The starting design, an 88-residue helical minibinder, had no dependable placement on its target, GTP cyclohydrolase III from Sulfurisphaera tokodaii. All structures and binding outcomes here were computed, and none came from an assay.

Target sequence: MKIMQINLVDYKEWTESLGYDREWKIQNFQHGFLSRLNEIAAEINSFIITYRYDSYIMLLDGVLIGKNDYILTKIKELSPVPIDICFGYGKTLLDAERNCSINMDNILLAKDEKVLVAHFDLDGFSRKRFLFDAYLEVYKIYNKLFNYAMELGGLAYYFGGDNIGIFLGVDNINKVIELANSFPNMKVGIGIGNNPREALKNAAEALHIIRIYRDRKIEIVDSKN

Starting design: SEEQLEEVERFARQYGDYGGYVRWWLRENGVVDPELDRSLARLEKAFEDLAASVGTGEYPKAHEQFVKEVHEFLRIFRRVYEAVKAAQ

Structure prediction before any mutation:
Amino acid sequence: MKIMQINLVDYKEWTESLGYDREWKIQNFQHGFLSRLNEIAAEINSFIITYRYDSYIMLLDGVLIGKNDYILTKIKELSPVPIDICFGYGKTLLDAERNCSINMDNILLAKDEKVLVAHFDLDGFSRKRFLFDAYLEVYKIYNKLFNYAMELGGLAYYFGGDNIGIFLGVDNINKVIELANSFPNMKVGIGIGNNPREALKNAAEALHIIRIYRDRKIEIVDSKN
Amino acid sequence: SEEQLEEVERFARQYGDYGGYVRWWLRENGVVDPELDRSLARLEKAFEDLAASVGTGEYPKAHEQFVKEVHEFLRIFRRVYEAVKAAQ
């Protein structure tokens, strides 16, 4: 499994330099920057993950970054601070994140691996009268999914609304099914693809099948090439 | 063979992506290193020889030489990278 990590150097110092009336400026920057990174990631069939908005992970299995530095220069131009980039490789996505350095011994020679996305649909768990009660249920479930993902070497990500994804290698598909079955009536669309964008698309198709037939809560869509 | 062709196509993508990153990183840090430039040139030639050897008896040798140049390139780039980071 392969990743690229983008770090904003001295981000905290930059945010403090904006003065005390800075929170709206920080929120405006963070969401705008992520929006632009998402466009760039989609162009190369990747996907962006961030938890802190000062560090971003781009999933690289089956991804085409290109032969020139245009993408990296574009990212640098969007940043108010210097950026630092590292590449990670490992047996799992979590190992790849932990190995994120210039120590890329097998990344040039490594085969691309298929990407598994388990898309958890929390609609049945987050339907509350009040918005913050719904948020509480989502965060409780997200914490459980996050911990389980780390045990498997995967990366969990909150997409927003009722949607949580876990990114994994395909070897863990049976354990993902076990996790889904540990929740009453949890809907999980499992997408397997040759790149992160295709895996996400296939997961969305799997969720659509679940909603149409209404006789299952887990479905798998796999790109067979 | 088809397997050799698929392997070469994969290497072309991954080498292209990494070459792009290395050139970008060197430019952003104002780094010029003649040993790294020569290693990149040898790696490019080794890849061309590998691609040309698909479906011939020369592929195993060309593959071994390509892997060797990949490892040498990464060793040299790591040295340059660490030197720049130590100066920061």

Each mutant was built on and compared with the reference, the best design up to that point. The first changed Arg10 to Ala and Arg13 to Asn in binder helix 1, where neither arginine had an assignable partner. Predicted binding stayed about the same. Removing these positive charges left the placement unresolved, and the start remained the reference.

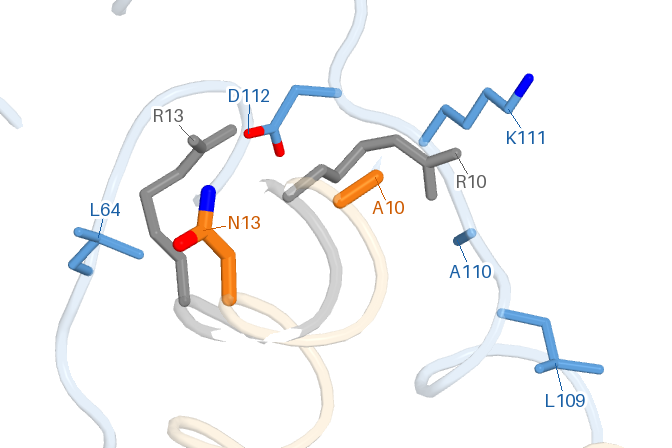
Arg10 to Ala and Arg13 to Asn, with old side chains in gray, new ones in orange, and target residues including Leu64 and Lys111 in blue. Dashes in these pictures mark polar contacts in a single prediction; the description keeps to bonds found in a majority of the models.

In helix 3, His71 to Lys and Tyr81 to Trp also replaced residues with unknown partners. The modelled interaction was essentially unchanged. The position was still too uncertain to interpret, and neither replacement was kept.

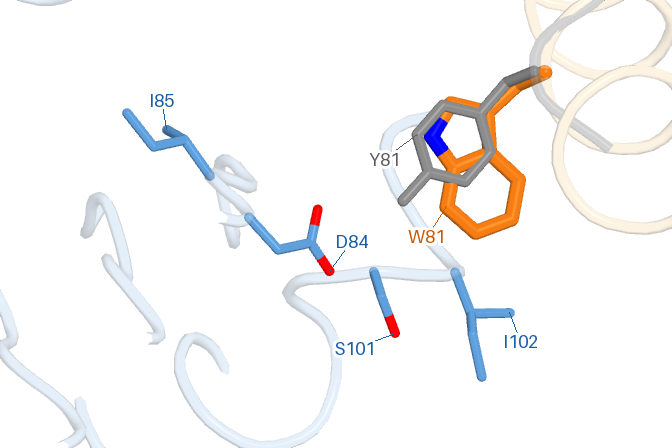
Tyr81 to Trp, with target Asp84, Ile85 and Ile102.

Trp24 to Tyr in helix 1 came with Lys85 to Arg in helix 3, again without reliable prior contacts. This mutant was a poorer predicted binder and was dropped. With no settled placement, contacts could not explain why.

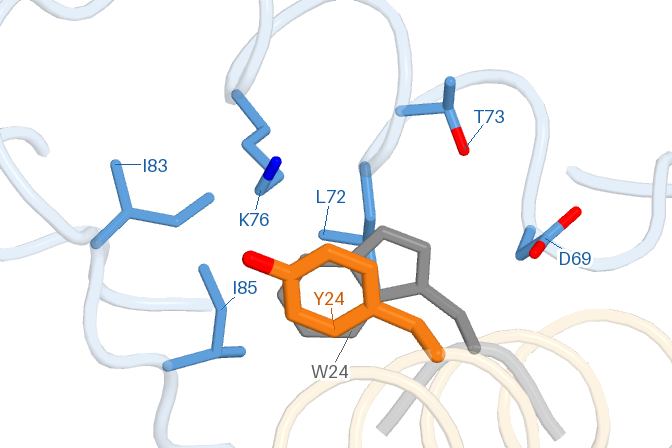
Trp24 to Tyr, with target Asp69, Leu72 and Thr73.

Arg13 to Asn and Tyr15 to Met altered helix 1 residues whose partners were likewise undefined. The mutant was predicted to bind better and became the reference. The binder now had a definite position, with Asn13 against target Leu64 and Met15 grazing target Leu108. Asn13 had not helped alongside Ala10, so Met15 or the combination may have mattered.

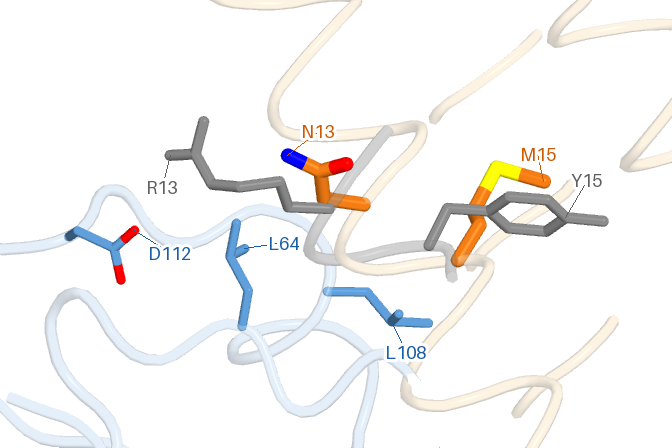
Arg13 to Asn and Tyr15 to Met, with target Leu64 and Leu108.

Next came Phe11 to Tyr and Gln14 to Glu in helix 1. Phe11 had rested on target Leu109, while Gln14 hydrogen-bonded to target Lys2 and the backbone of Leu108 and Ala110. Predicted binding held level, and the reference stayed. Tyr11 kept the packing. Glu14 formed a salt bridge with target Lys2 but lay near target Asp112, so attraction and repulsion may have cancelled.

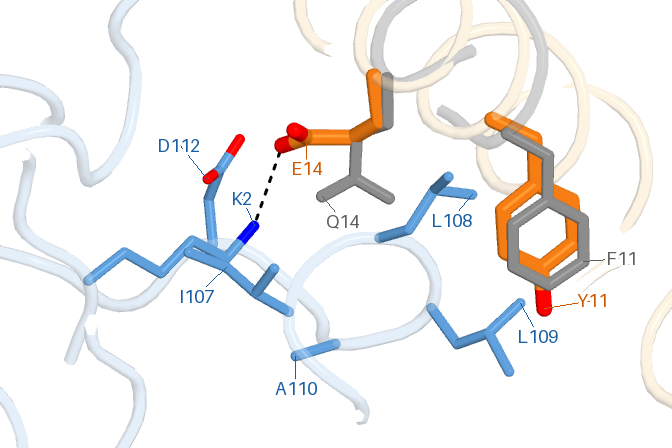
Gln14 to Glu and Phe11 to Tyr, with target Lys2, Leu109 and Asp112.

Gln14 to Met was paired with Tyr81 to Lys, replacing that same glutamine and a tyrosine that hydrogen-bonded to target Asp84 and leaned on Ile102. The modelled interaction got weaker, and both were discarded. Met14 packed without hydrogen bonds, Lys81 only brushed target Ile85, and binder Lys85 lost its salt bridge to target Asp84. Losses at either site could have been responsible.

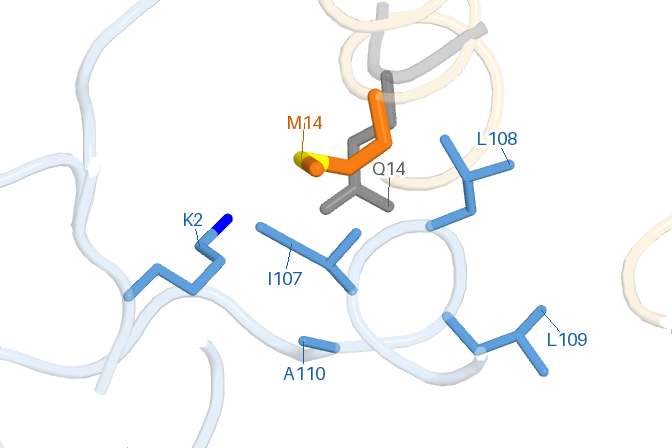
Gln14 to Met, with target Lys2, Ile107 and Leu108.

Asn13 to Ile and Gln14 to Leu replaced amides lying against target Leu64 and Leu108, respectively. The mutant was predicted to bind about as well as the reference, which was retained. Ile13 still met target Leu64, and Leu14 lay against target Ile107 and Ala110. Nonpolar packing apparently could substitute for the glutamine's hydrogen bonds.

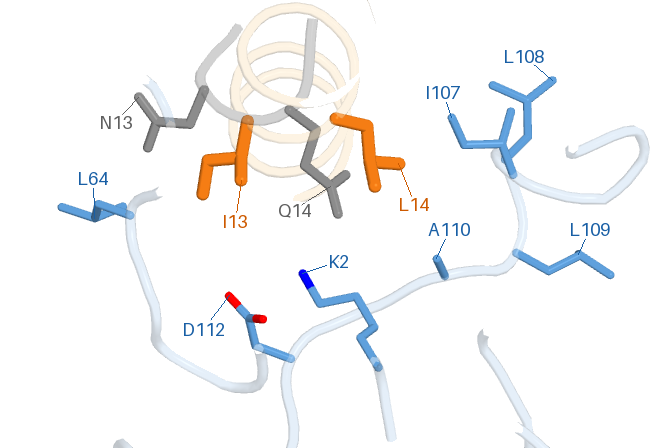
Gln14 to Leu and Asn13 to Ile, with target Leu64, Ile107 and Ala110.

Asp17 to Lys in helix 1 accompanied His71 to Tyr in helix 3. Asp17 had hydrogen-bonded to the target backbone at Ile65 and Gly66, and His71 had skimmed target Asp105 and Leu109. A better predicted binder resulted and became the reference. Lys17 bonded to the target backbone at Leu60 and Val63, and Tyr71 packed against target Leu109. These contacts may have outweighed repulsion between Lys17 and nearby target Lys2.

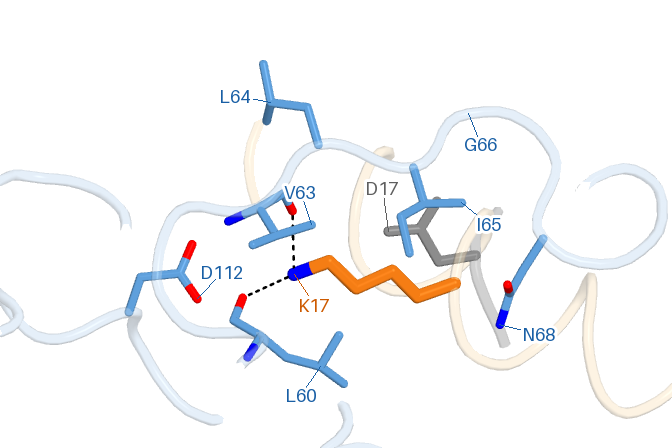
Asp17 to Lys, with target Leu60, Val63 and Ile65.

Lys17 to Met and Tyr81 to Leu exchanged that backbone-bonding lysine and the ring resting on target Ile102. The mutant was predicted to bind slightly more weakly and was set aside. Met17 lay among target Leu60, Ile65, Asn68 and Phe87, and Leu81 still reached Ile102. Binder Glu28 lost its salt bridge to target Lys76, perhaps contributing to the small decline.

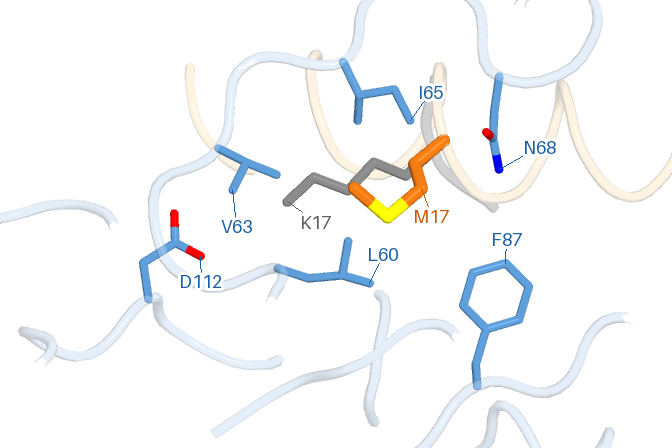
Lys17 to Met, with target Leu60, Ile65 and Phe87.

In helix 1, Asn13 to Val was combined with Gly16 to Ser. Asn13 had hydrogen-bonded to the target loop backbone at Val63 and Ile65, and Gly16 shared a backbone hydrogen bond with target Asn68. The modelled interaction became far weaker, so the reference stood. Those bonds vanished, leaving Val13 against target Ile65 and Ser16 scarcely touching the loop. Since Ile13 had been tolerated earlier, crowding by serine was a plausible cause, though it was not isolated.

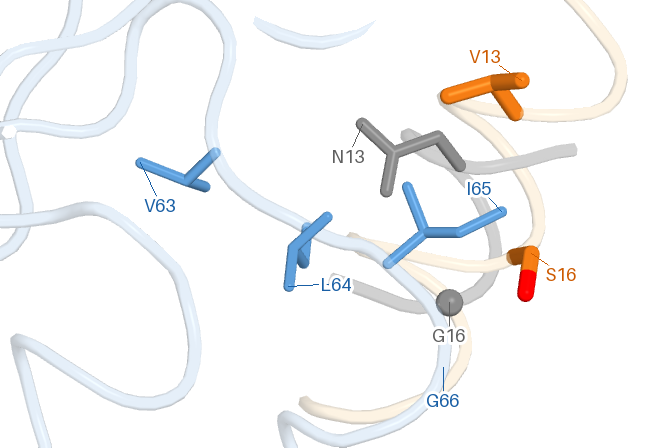
Asn13 to Val and Gly16 to Ser, with target Val63 through Gly66.

Tyr71 to His and Leu74 to Phe followed in helix 3. Tyr71 had touched target Leu109, and Leu74 target Met104 and Leu108. This mutant was predicted to bind far more tightly and took over as the reference. The new residues kept those partners and both packed against target Asp105, with His71 adding a hydrogen bond to it. The larger Phe74 may have fitted this target helix more fully and helped seat the histidine, which had previously only skimmed it.

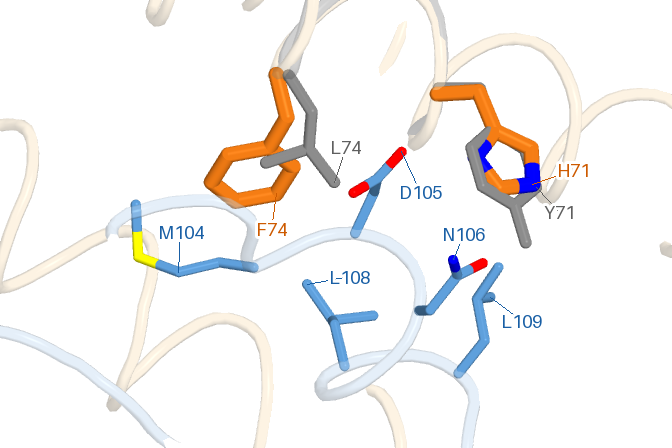
Tyr71 to His and Leu74 to Phe, with target Met104, Asp105, Leu108 and Leu109.

Tyr18 to Val and Tyr21 to Leu replaced helix 1 rings that together covered target Leu72, Ile85, Phe87, Met104, Ile107 and Leu108. The result was a far poorer predicted binder and was not kept. Val18 no longer reached target Phe87, and Leu21 lost target Ile85 and Met104 while gaining Asn68. The smaller side chains probably could not span this broad hydrophobic patch.

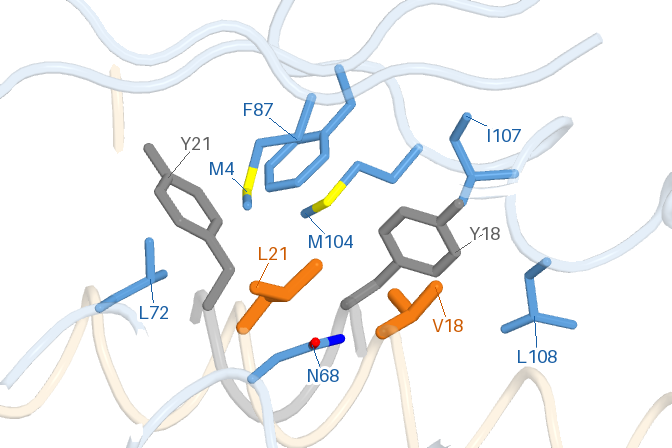
Tyr21 to Leu and Tyr18 to Val, with target Leu72, Phe87 and Met104.

Arg10 to Phe and Lys17 to Ile replaced helix 1 residues that hydrogen-bonded to the target backbone, the arginine at Leu109 and Ala110 and the lysine at Leu60 and Val63. The modelled interaction got stronger, making this the reference. Phe10 lay along target Ala110, Lys111 and Asp112, while Ile17 kept the contact with target Ile65. Binder Gln14 and Gly16 gained hydrogen bonds to the target backbone, suggesting that the helix sat more snugly.

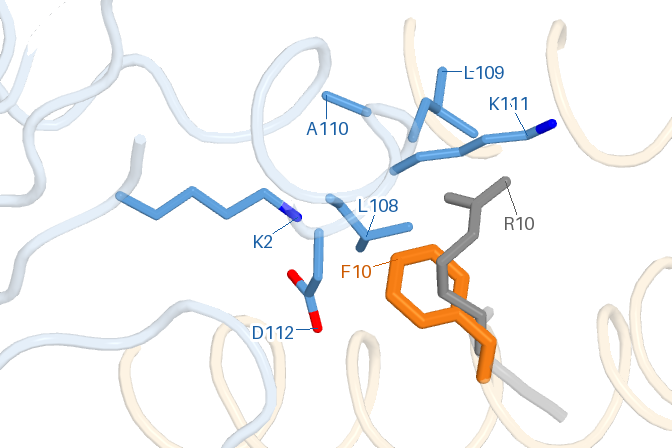
Arg10 to Phe, with target Ala110, Lys111 and Asp112.

Phe11 to Tyr and Tyr21 to Phe added a hydroxyl beside target Leu109 and removed one over the hydrophobic patch. Predicted binding hardly moved, and the reference was kept. Both rings retained their partners, suggesting that the ring mattered more than the hydroxyl at each site.

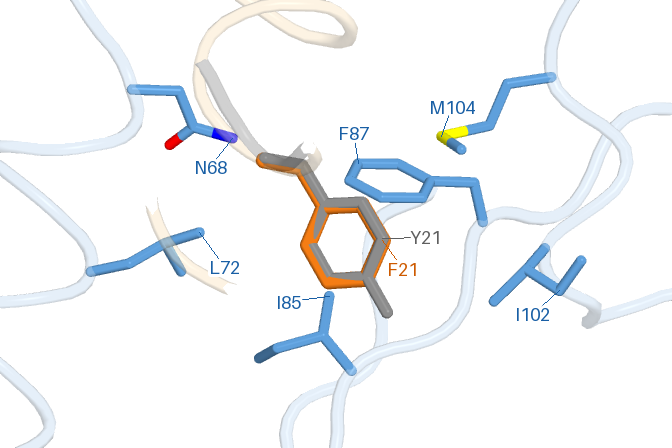
Tyr21 to Phe, with target Leu72, Ile85, Phe87 and Met104.

Arg23 to Ala in helix 1 came with Val31 to Thr in a loop. Arg23 had formed a salt bridge with target Asp69, whereas Val31 had no consistent partner. The mutant was predicted to bind about equally well and was not adopted. Ala23 made only glancing contact with target Asp69 and Thr31 found no lasting partner, so the bridge appeared dispensable.

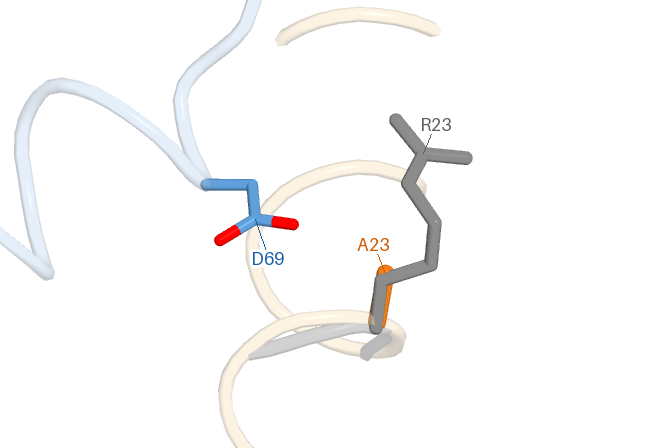
Arg23 to Ala, with target Asp69.

The best design overall carried Arg10 to Phe, Arg13 to Asn, Tyr15 to Met, Asp17 to Ile and Leu74 to Phe. It had a confidently modelled interface and was predicted to bind far better than the start.

Final design: SEEQLEEVEFFANQMGIYGGYVRWWLRENGVVDPELDRSLARLEKAFEDLAASVGTGEYPKAHEQFVKEVHEFFRIFRRVYEAVKAAQ

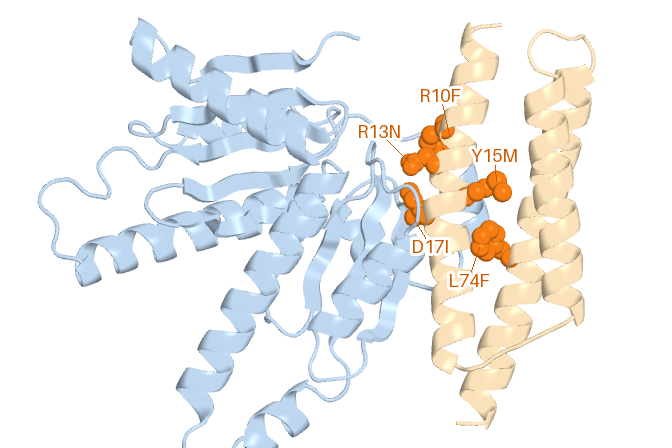
The final complex, with the target in pale blue, the binder in pale orange, and side chains differing from the start as orange spheres.

The predictions favored a binder that laid aromatic side chains from helices 1 and 3 across the target's hydrophobic surface. Binder Tyr18 and Tyr or Phe at 21 covered target Phe87 and Met104, with binder Trp24 alongside on target Leu72. Binder Phe74 with His71 suited the target helix from Met104 to Leu109. Along the target's loops, the preferred binder combination was Phe10, Asn13, Gly16 and Ile17, which mixed packing with backbone hydrogen bonds. Positions 11, 14, 23 and 31 allowed some variation.

The predictions argued against shrinking the rings at 18 and 21 together, and against Val13 with Ser16. More tentatively, they disfavored a smaller ring at 24 or a nonaromatic residue at 81. Because replacements came in pairs, these preferences were firmer for combinations than for single residues.